# Designing a minibinder against a DUF3475 domain-containing protein

The starting design is a 93-residue minibinder, rich in acidic residues, that cannot be placed on its target with any confidence. The target is a DUF3475 domain-containing protein from Musaceae, possibly just one domain of it. All structures and changes in binding described here are predictions rather than measurements.

Target sequence: MAGCPATPNQPYHVRSISMPSRDHPLKLRVEEEMQKLKSLVAHSSLSAQIICEGLRALGGLYECIEELLQLPTSKYSNVQEKESVEVELDGSVRLLDLLGIMRDCMMTTKEQIRTLEIALRRQGVTVAESKMYSYIHFDKKAEKGIKSIIKLLKQMDDKYVSCCSNDKDSWMVTKILREARAITISLLQSIFNFLSMSKPQSKASRWSLISKALQKRKVGCEGEQEEIEDDGGKIQRAQNQLQTLRNSTEDIETGLECLFRKLIKNRVSLLNILSL

Starting design: PAVSAAVAIFMLIFEIAFDLIADEFKEDGDDNDELRELFELLFEAFDEFFEEMEEDEEEDDDDDSSSSFESERDLLRPFLNPYRGEFDELRDS

This is the structural model for those sequences.
Amino acid sequence: MAGCPATPNQPYHVRSISMPSRDHPLKLRVEEEMQKLKSLVAHSSLSAQIICEGLRALGGLYECIEELLQLPTSKYSNVQEKESVEVELDGSVRLLDLLGIMRDCMMTTKEQIRTLEIALRRQGVTVAESKMYSYIHFDKKAEKGIKSIIKLLKQMDDKYVSCCSNDKDSWMVTKILREARAITISLLQSIFNFLSMSKPQSKASRWSLISKALQKRKVGCEGEQEEIEDDGGKIQRAQNQLQTLRNSTEDIETGLECLFRKLIKNRVSLLNILSL
Amino acid sequence: PAVSAAVAIFMLIFEIAFDLIADEFKEDGDDNDELRELFELLFEAFDEFFEEMEEDEEEDDDDDSSSSFESERDLLRPFLNPYRGEFDELRDS
Repeated sequence: MAGCPATPNQPYHVRSISMPSRDHPLKLRVEEEMQKLKSLVAHSSLSAQIICEGLRALGGLYECIEELLQLPTSKYSNVQEKESVEVELDGSVRLLDLLGIMRDCMMTTKEQIRTLEIALRRQGVTVAESKMYSYIHFDKKAEKGIKSIIKLLKQMDDKYVSCCSNDKDSWMVTKILREARAITISLLQSIFNFLSMSKPQSKASRWSLISKALQKRKVGCEGEQEEIEDDGGKIQRAQNQLQTLRNSTEDIETGLECLFRKLIKNRVSLLNILSL
Repeated sequence: PAVSAAVAIFMLIFEIAFDLIADEFKEDGDDNDELRELFELLFEAFDEFFEEMEEDEEEDDDDDSSSSFESERDLLRPFLNPYRGEFDELRDS
């Protein structure tokens, strides 16, 4: 009768059998990547290189989340879980809007930097300086749009947490999605700070006066003084700085585009979950 | 040190303009009032940029982290010192 057998072991066998290996490794991987990302974006000031590293890591996190969303066990089973998915869908569209605005800002900044590089190379310092001032103008409307969407997303997350004080009513995947969104917003805030959406110069005429005065003084020797440029000094250093800055904006733009595509995939998966 | 794209471009433009004015000043001599006015306009452009940065921060009602913004201001405050010193030397010669 020591072999009465299955009864004391059935609960144990059921637990052993019920531990699917696929779910546990994915969940552990998501939590590990989440913690790494939280520490990466916890700094008050991020360099462009760290921003790009964060964007790449965040894309990897959303890939892991996508794998979770594709599991057969990734289905809601009650009204509260359905409502949680609907909240995440609202958050995802707002986040995609924000990414679109940010990518457009990065593209504009990159084009401004490239134009400065070309002006320095072709026309020398005098003409480049007169053109450089006109490129400090940043779109104040885009700045307010970015701030508004970030504020909306933070308010939406705060309201959801207040309404759902009990974690038992939260589906684990939507909890992971909310945490990922918070990290995404933090990183996008760092990109916003990198852009430094400074107020356009209301006194652009001041820079125009400086440029015209310098250009007039050089026009007496225009074209024939190209060999008098500062060899190996300020122009080459300026070109290197502009190229480094443009490369940083390109890398951030590419990271935003990759992240946008991953978020689209996540959104499609959420829509499919709702349709079942 | 993390510096925003706008600040980096502004600092670059300022340095280039200063060096252009200084080179012309050395060639035309120290009595050129037009070039002295250009230095003053350049420093005023910096002051205006710095003030606009501060005003934008204060107008923001959101509790956004301006820590990177404060780091930029700490970098920018002493940025002018070597250029003001060079201008003083040019003016007094």

Each round alters the current lead, the best design so far.

1. Once L20E is introduced, the design is predicted to be neither a tighter nor a weaker binder. An acid replaces a hydrophobic side chain in binder helix 1, but neither version settles on the target, so there are no contacts to compare. Leu20 stays.

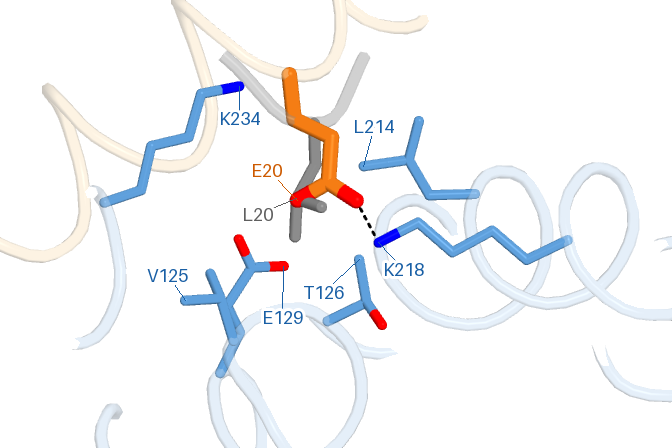
L20E, with the old side chain gray, the new one orange and target residues blue, including Val125, Glu129 and Lys234. Throughout, dashed lines are the polar contacts of just the one model drawn; some don't hold up in repeat predictions, and the text doesn't count them.

2. I13F, set against the current lead, is predicted to bind more strongly. With Ile13 the binder has no reliable placement; now Phe13 in helix 1 lies against target Ala128, Glu129, Met132, Trp207 and Leu242. The larger aromatic ring plausibly spans this mostly hydrophobic patch and anchors the helix. This variant becomes the current lead.

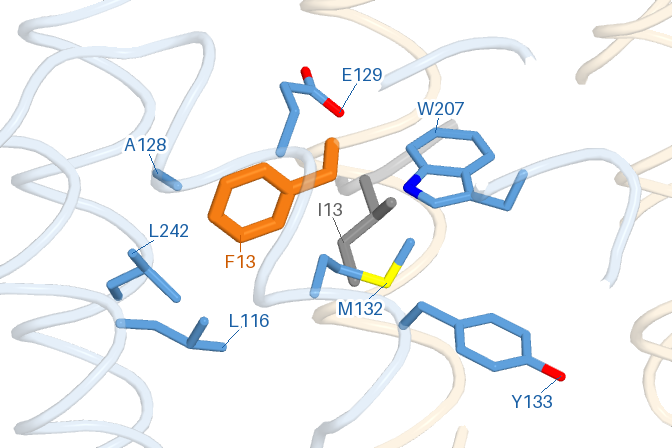
I13F with target residues including Ala128, Met132, Trp207 and Leu242.

3. Under F13L, I16L, A17M and E24Y, predicted affinity moves sharply downward. In the lead's helix 1, Phe13 occupies its patch, Ile16 touches target Glu129, Ala17 contacts target Trp207 and makes a backbone hydrogen bond to Glu129, and Glu24 forms salt bridges with target Arg217 and Lys218. The variant has no dependable pose. Losing the ring, losing the charge or crowding position 17 could each contribute. None of the four is kept.

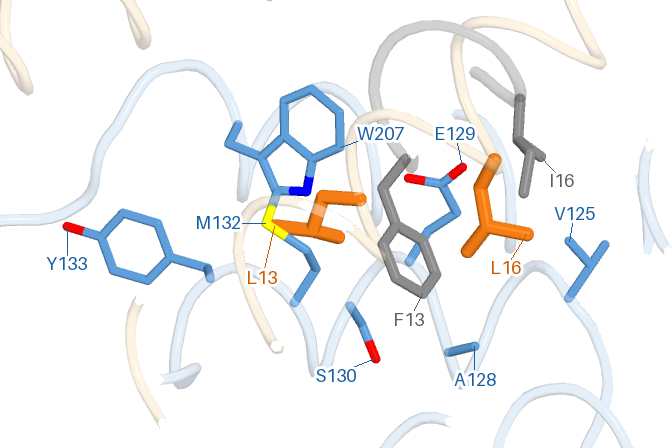
F13L and I16L, overlaid on the earlier design's pose, with target Val125, Glu129, Met132 and Trp207.

4. All told, the variant with A2H, S4V, A5W and L41M is predicted to bind more weakly. In the lead's opening loop, Ala2 hydrogen-bonds through its backbone to target Ser45, and Ser4 rests on target Phe194 and Ser196. Binder Ala5, in helix 1, shares a backbone hydrogen bond with Phe194 and touches target Leu245, while Leu41, in helix 2, meets target Arg206, Leu209 and Ile210. Placement now becomes uncertain, perhaps because tryptophan is too bulky, though its effect is not isolated. The lead is unchanged.

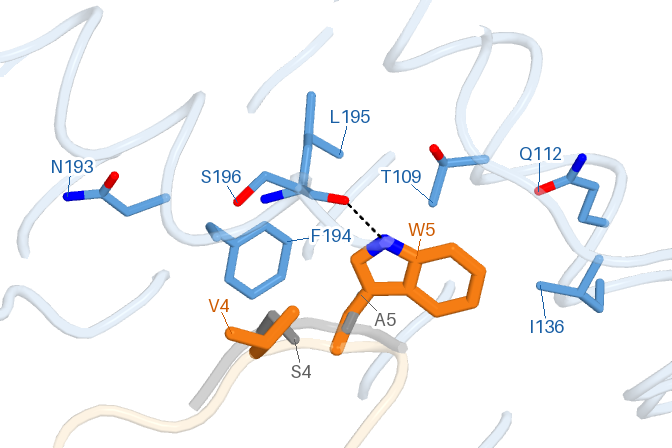
A5W and S4V with target residues including Thr109, Phe194 and Ser196.

5. In this binder, L38F with L41G greatly reduces predicted binding. Both leucines sit in helix 2, Leu38 against target Ala213 and Leu41 against target Arg206, Leu209 and Ile210, and the variant no longer docks convincingly. Glycine removes a side chain and tends to destabilize helices, while phenylalanine may crowd a close fit; either could be responsible. Both leucines stay.

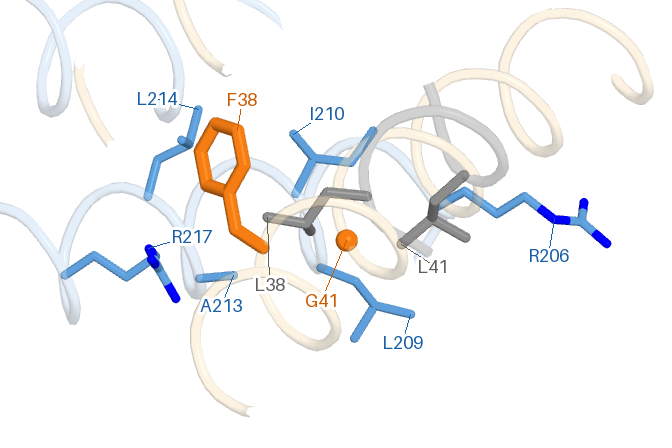
L41G and L38F, overlaid on the earlier design's pose, with target Arg206, Leu209, Ile210 and Ala213.

6. Once L12I is introduced, the modelled binding becomes tighter. Leu12 in helix 1 touches target Gln241 and Leu242; isoleucine keeps both and adds Ala238, suggesting that branching nearer the backbone fits this surface better. Elsewhere, binder Ala8 gains target Leu245, Leu20 gains target Val125, and Asp23 forms a salt bridge with target Lys234, while binder Ser4, Ala5 and Phe13 give up some contact. The substitution is carried forward.

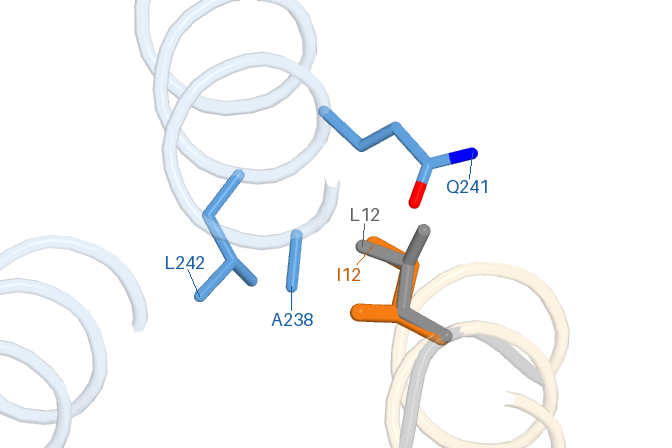
L12I with target Ala238, Gln241 and Leu242.

7. I9R versus the current lead: far weaker predicted binding. Ile9 in helix 1 nestles among target Ile113, Leu116, Met132, Ile136 and Leu245, all hydrophobic. With arginine no reliable pose emerges, probably because burying a long, charged side chain there is costly. Ile9 stays.

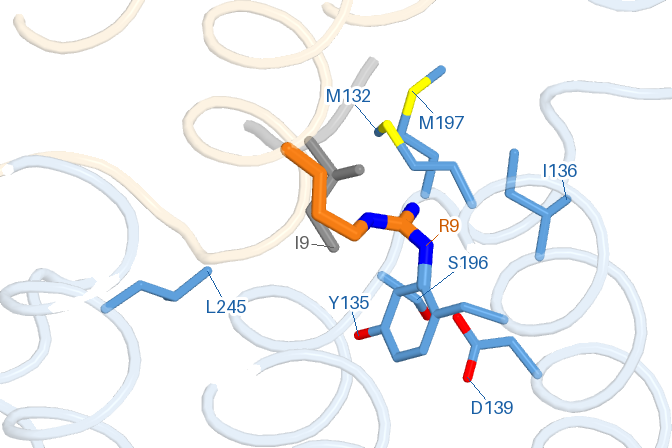
I9R with target residues including Met132, Ile136 and Leu245.

8. Under D56E, predicted affinity hardly moves. Asp56 in helix 2 only grazes target Lys140 and Ser198. The longer glutamate rests on Ser198 and hydrogen-bonds to the backbone of target Lys199, but such polar contacts may do little more than replace those with water. The substitution is not kept.

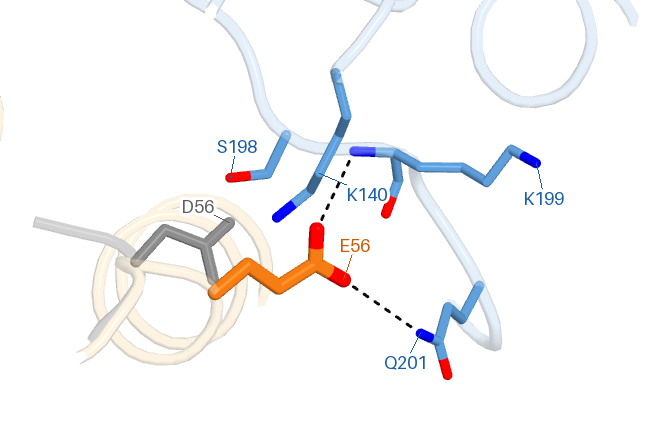
D56E with target Lys140, Ser198, Lys199 and Gln201.

9. All told, the I12N variant is expected to bind the target much more weakly. Binder Ile12 fits against target Ala238, Gln241 and Leu242, whereas the asparagine variant cannot be placed with confidence. Since both leucine and isoleucine support a pose, this site appears to need a nonpolar side chain. Ile12 stays.

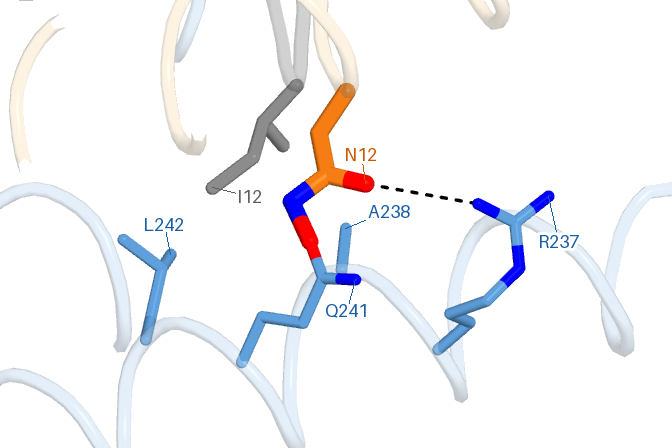
I12N with target Arg237, Ala238, Gln241 and Leu242.

10. In this binder, I16E with L42D steeply reduces computed binding. Ile16 in helix 1 lies on target Val125 and Ala238, and Leu42 in helix 2 on target Trp207 and Ile210. The variant has no settled pose. Both acids would put charge against hydrophobic surface, a likely penalty, though their shares cannot be separated. Neither is kept.

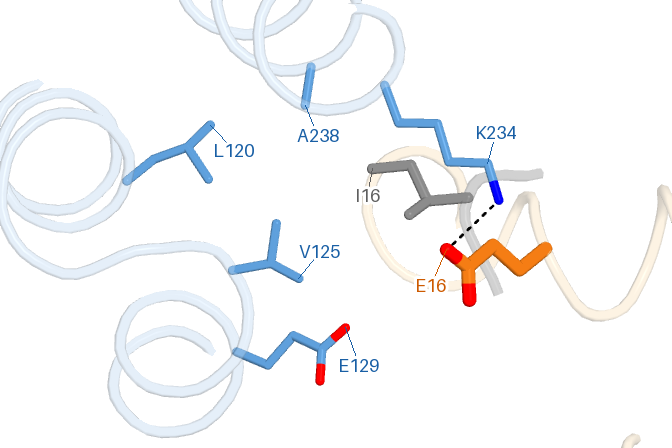
I16E with target residues including Leu120, Val125, Glu129 and Ala238.

11. Once P82Q is introduced, the design is predicted to become a tighter binder. Neither proline nor glutamine at this helix 3 position makes lasting contact with the target. Elsewhere, binder Ser68 gains target Asn193, and binder Met53 loses target Ser198. Removing a proline might steady the helix, but the contacts do not explain the gain. Gln82 joins the lead.

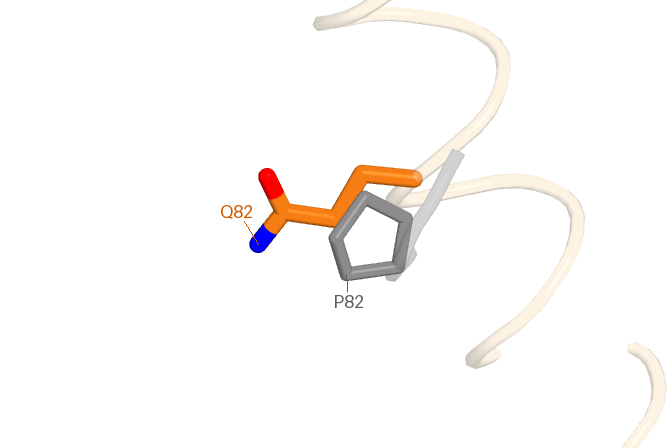
P82Q, with no target residue close enough to be drawn.

12. A2G, A5V, E48D and D64L together, versus the current lead: stronger predicted binding. Binder Gly2 trades packing against target Ser45, Leu46 and Ser47 for a backbone hydrogen bond to Ser45. Val5 keeps alanine's backbone bond and packing with target Phe194, and adds Thr109 and Met197. Asp48 in helix 2 preserves the salt bridge to target Arg206. In helix 3, Leu64 reaches target Lys147 and Gln189, where aspartate had no steady partner. Added nonpolar contact may help, but no single substitution can be credited. All four are carried forward.

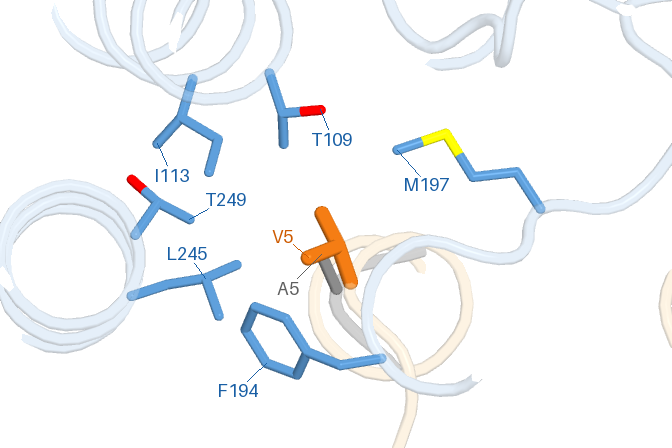
A5V with target residues including Thr109, Ile113, Phe194 and Met197.

13. Under V7T and D56A, predicted affinity moves upward. Position 7 in helix 1 has no persistent target contact before or after. Asp56, which in the current lead hydrogen-bonds to the backbone of target Lys199, becomes an alanine that merely brushes target Met197 and Ser198. Elsewhere, binder Phe13 gains target Leu116, Ser65 hydrogen-bonds to target Asn193, and Asp60 is no longer near the like-charged target Glu143, although Val5 loses target Met197. The benefit may be indirect and could come from either substitution. Both are kept.

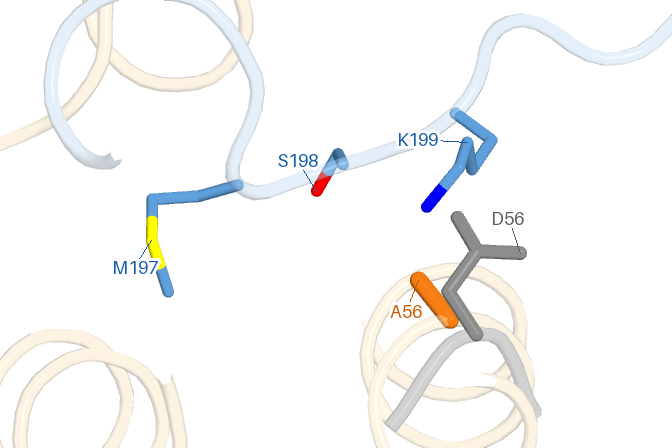
D56A with target Met197, Ser198 and Lys199.

14. All told, the S71N variant is predicted to bind about as well as the current lead. Ser71 in helix 3 skims target Ser45; asparagine rests against it and hydrogen-bonds to target Ser44. Binder Ser4 and Leu41 also pick up target Ser196 and Arg206, respectively. These added contacts bring no clear benefit, and Ser71 stays.

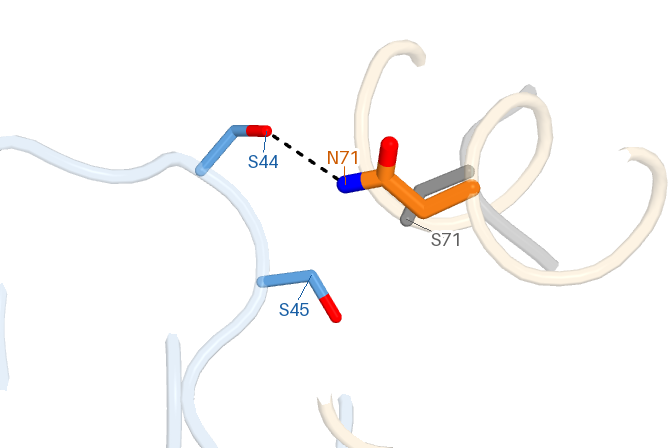
S71N with target Ser44 and Ser45.

15. In this binder, A6P does not appreciably alter predicted binding. Ala6 lightly touches target Ile136 and Ser198, while proline sits against target Leu195 and Ser196. Proline is probably tolerated because it falls in the first turn of helix 1, where its missing backbone amide hydrogen matters little. Ala6 stays.

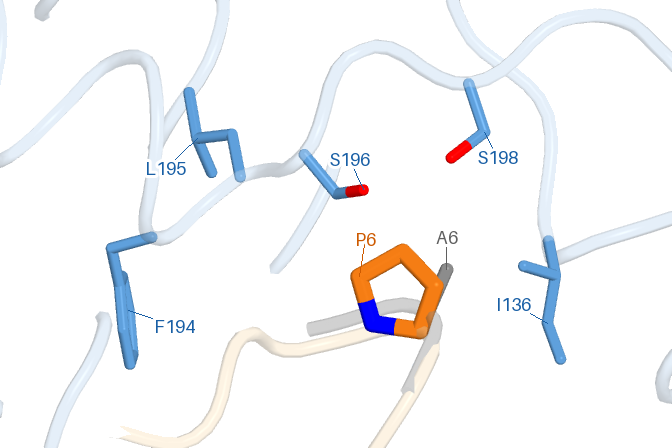
A6P with target residues including Ile136, Leu195, Ser196 and Ser198.

The best design overall is the lead from round 13, carrying A2G, A5V, V7T, L12I, I13F, E48D, D56A, D64L and P82Q. It has a confidently modelled interface and is predicted to bind far more strongly than the start.

Final design: PGVSVATAIFMIFFEIAFDLIADEFKEDGDDNDELRELFELLFEAFDDFFEEMEEAEEEDDDDLSSSSFESERDLLRPFLNQYRGEFDELRDS

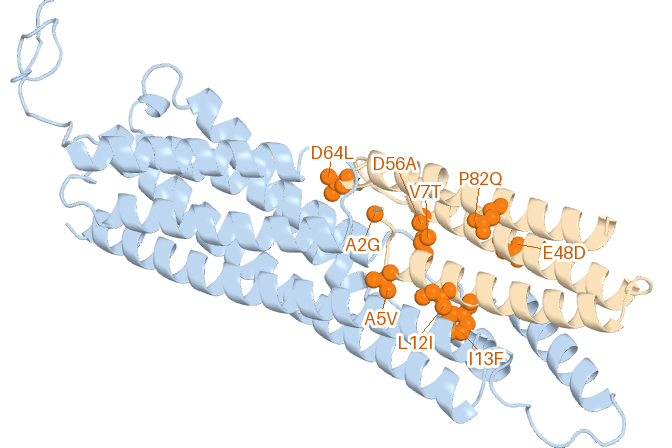
The whole final complex, with the target pale blue, the binder pale orange and side chains that differ from the start as orange spheres.

The predictions favor a hydrophobic face on binder helix 1. The clearest evidence is for an aromatic ring at position 13, against target Met132 and Leu242, and isoleucines at 9 and 12. Binder Val5 and Ile16 extend this face, while helix 2 leucines at 38, 41 and 42 cover target Trp207, Ile210 and Ala213.

Around this core, the modelled interface pairs acids with the target's basic residues, though none of these pairs is tested alone. Binder Asp19 and Asp23 meet target Arg237 and Lys234; Glu24, Asp28 and Glu34 meet target Arg217; and Glu44 and Asp48 meet target Arg206.

The predictions argue against charged or polar side chains in the core, especially at binder positions 9 and 12. Less certainly, since these changes came in groups, they disfavor acids at 16 and 42, added bulk at 17 and 38, tryptophan at 5 and glycine at 41. Extra hydrogen bonds to the target's loops offer little on their own, so the predictions favor getting the nonpolar side chains to fit first.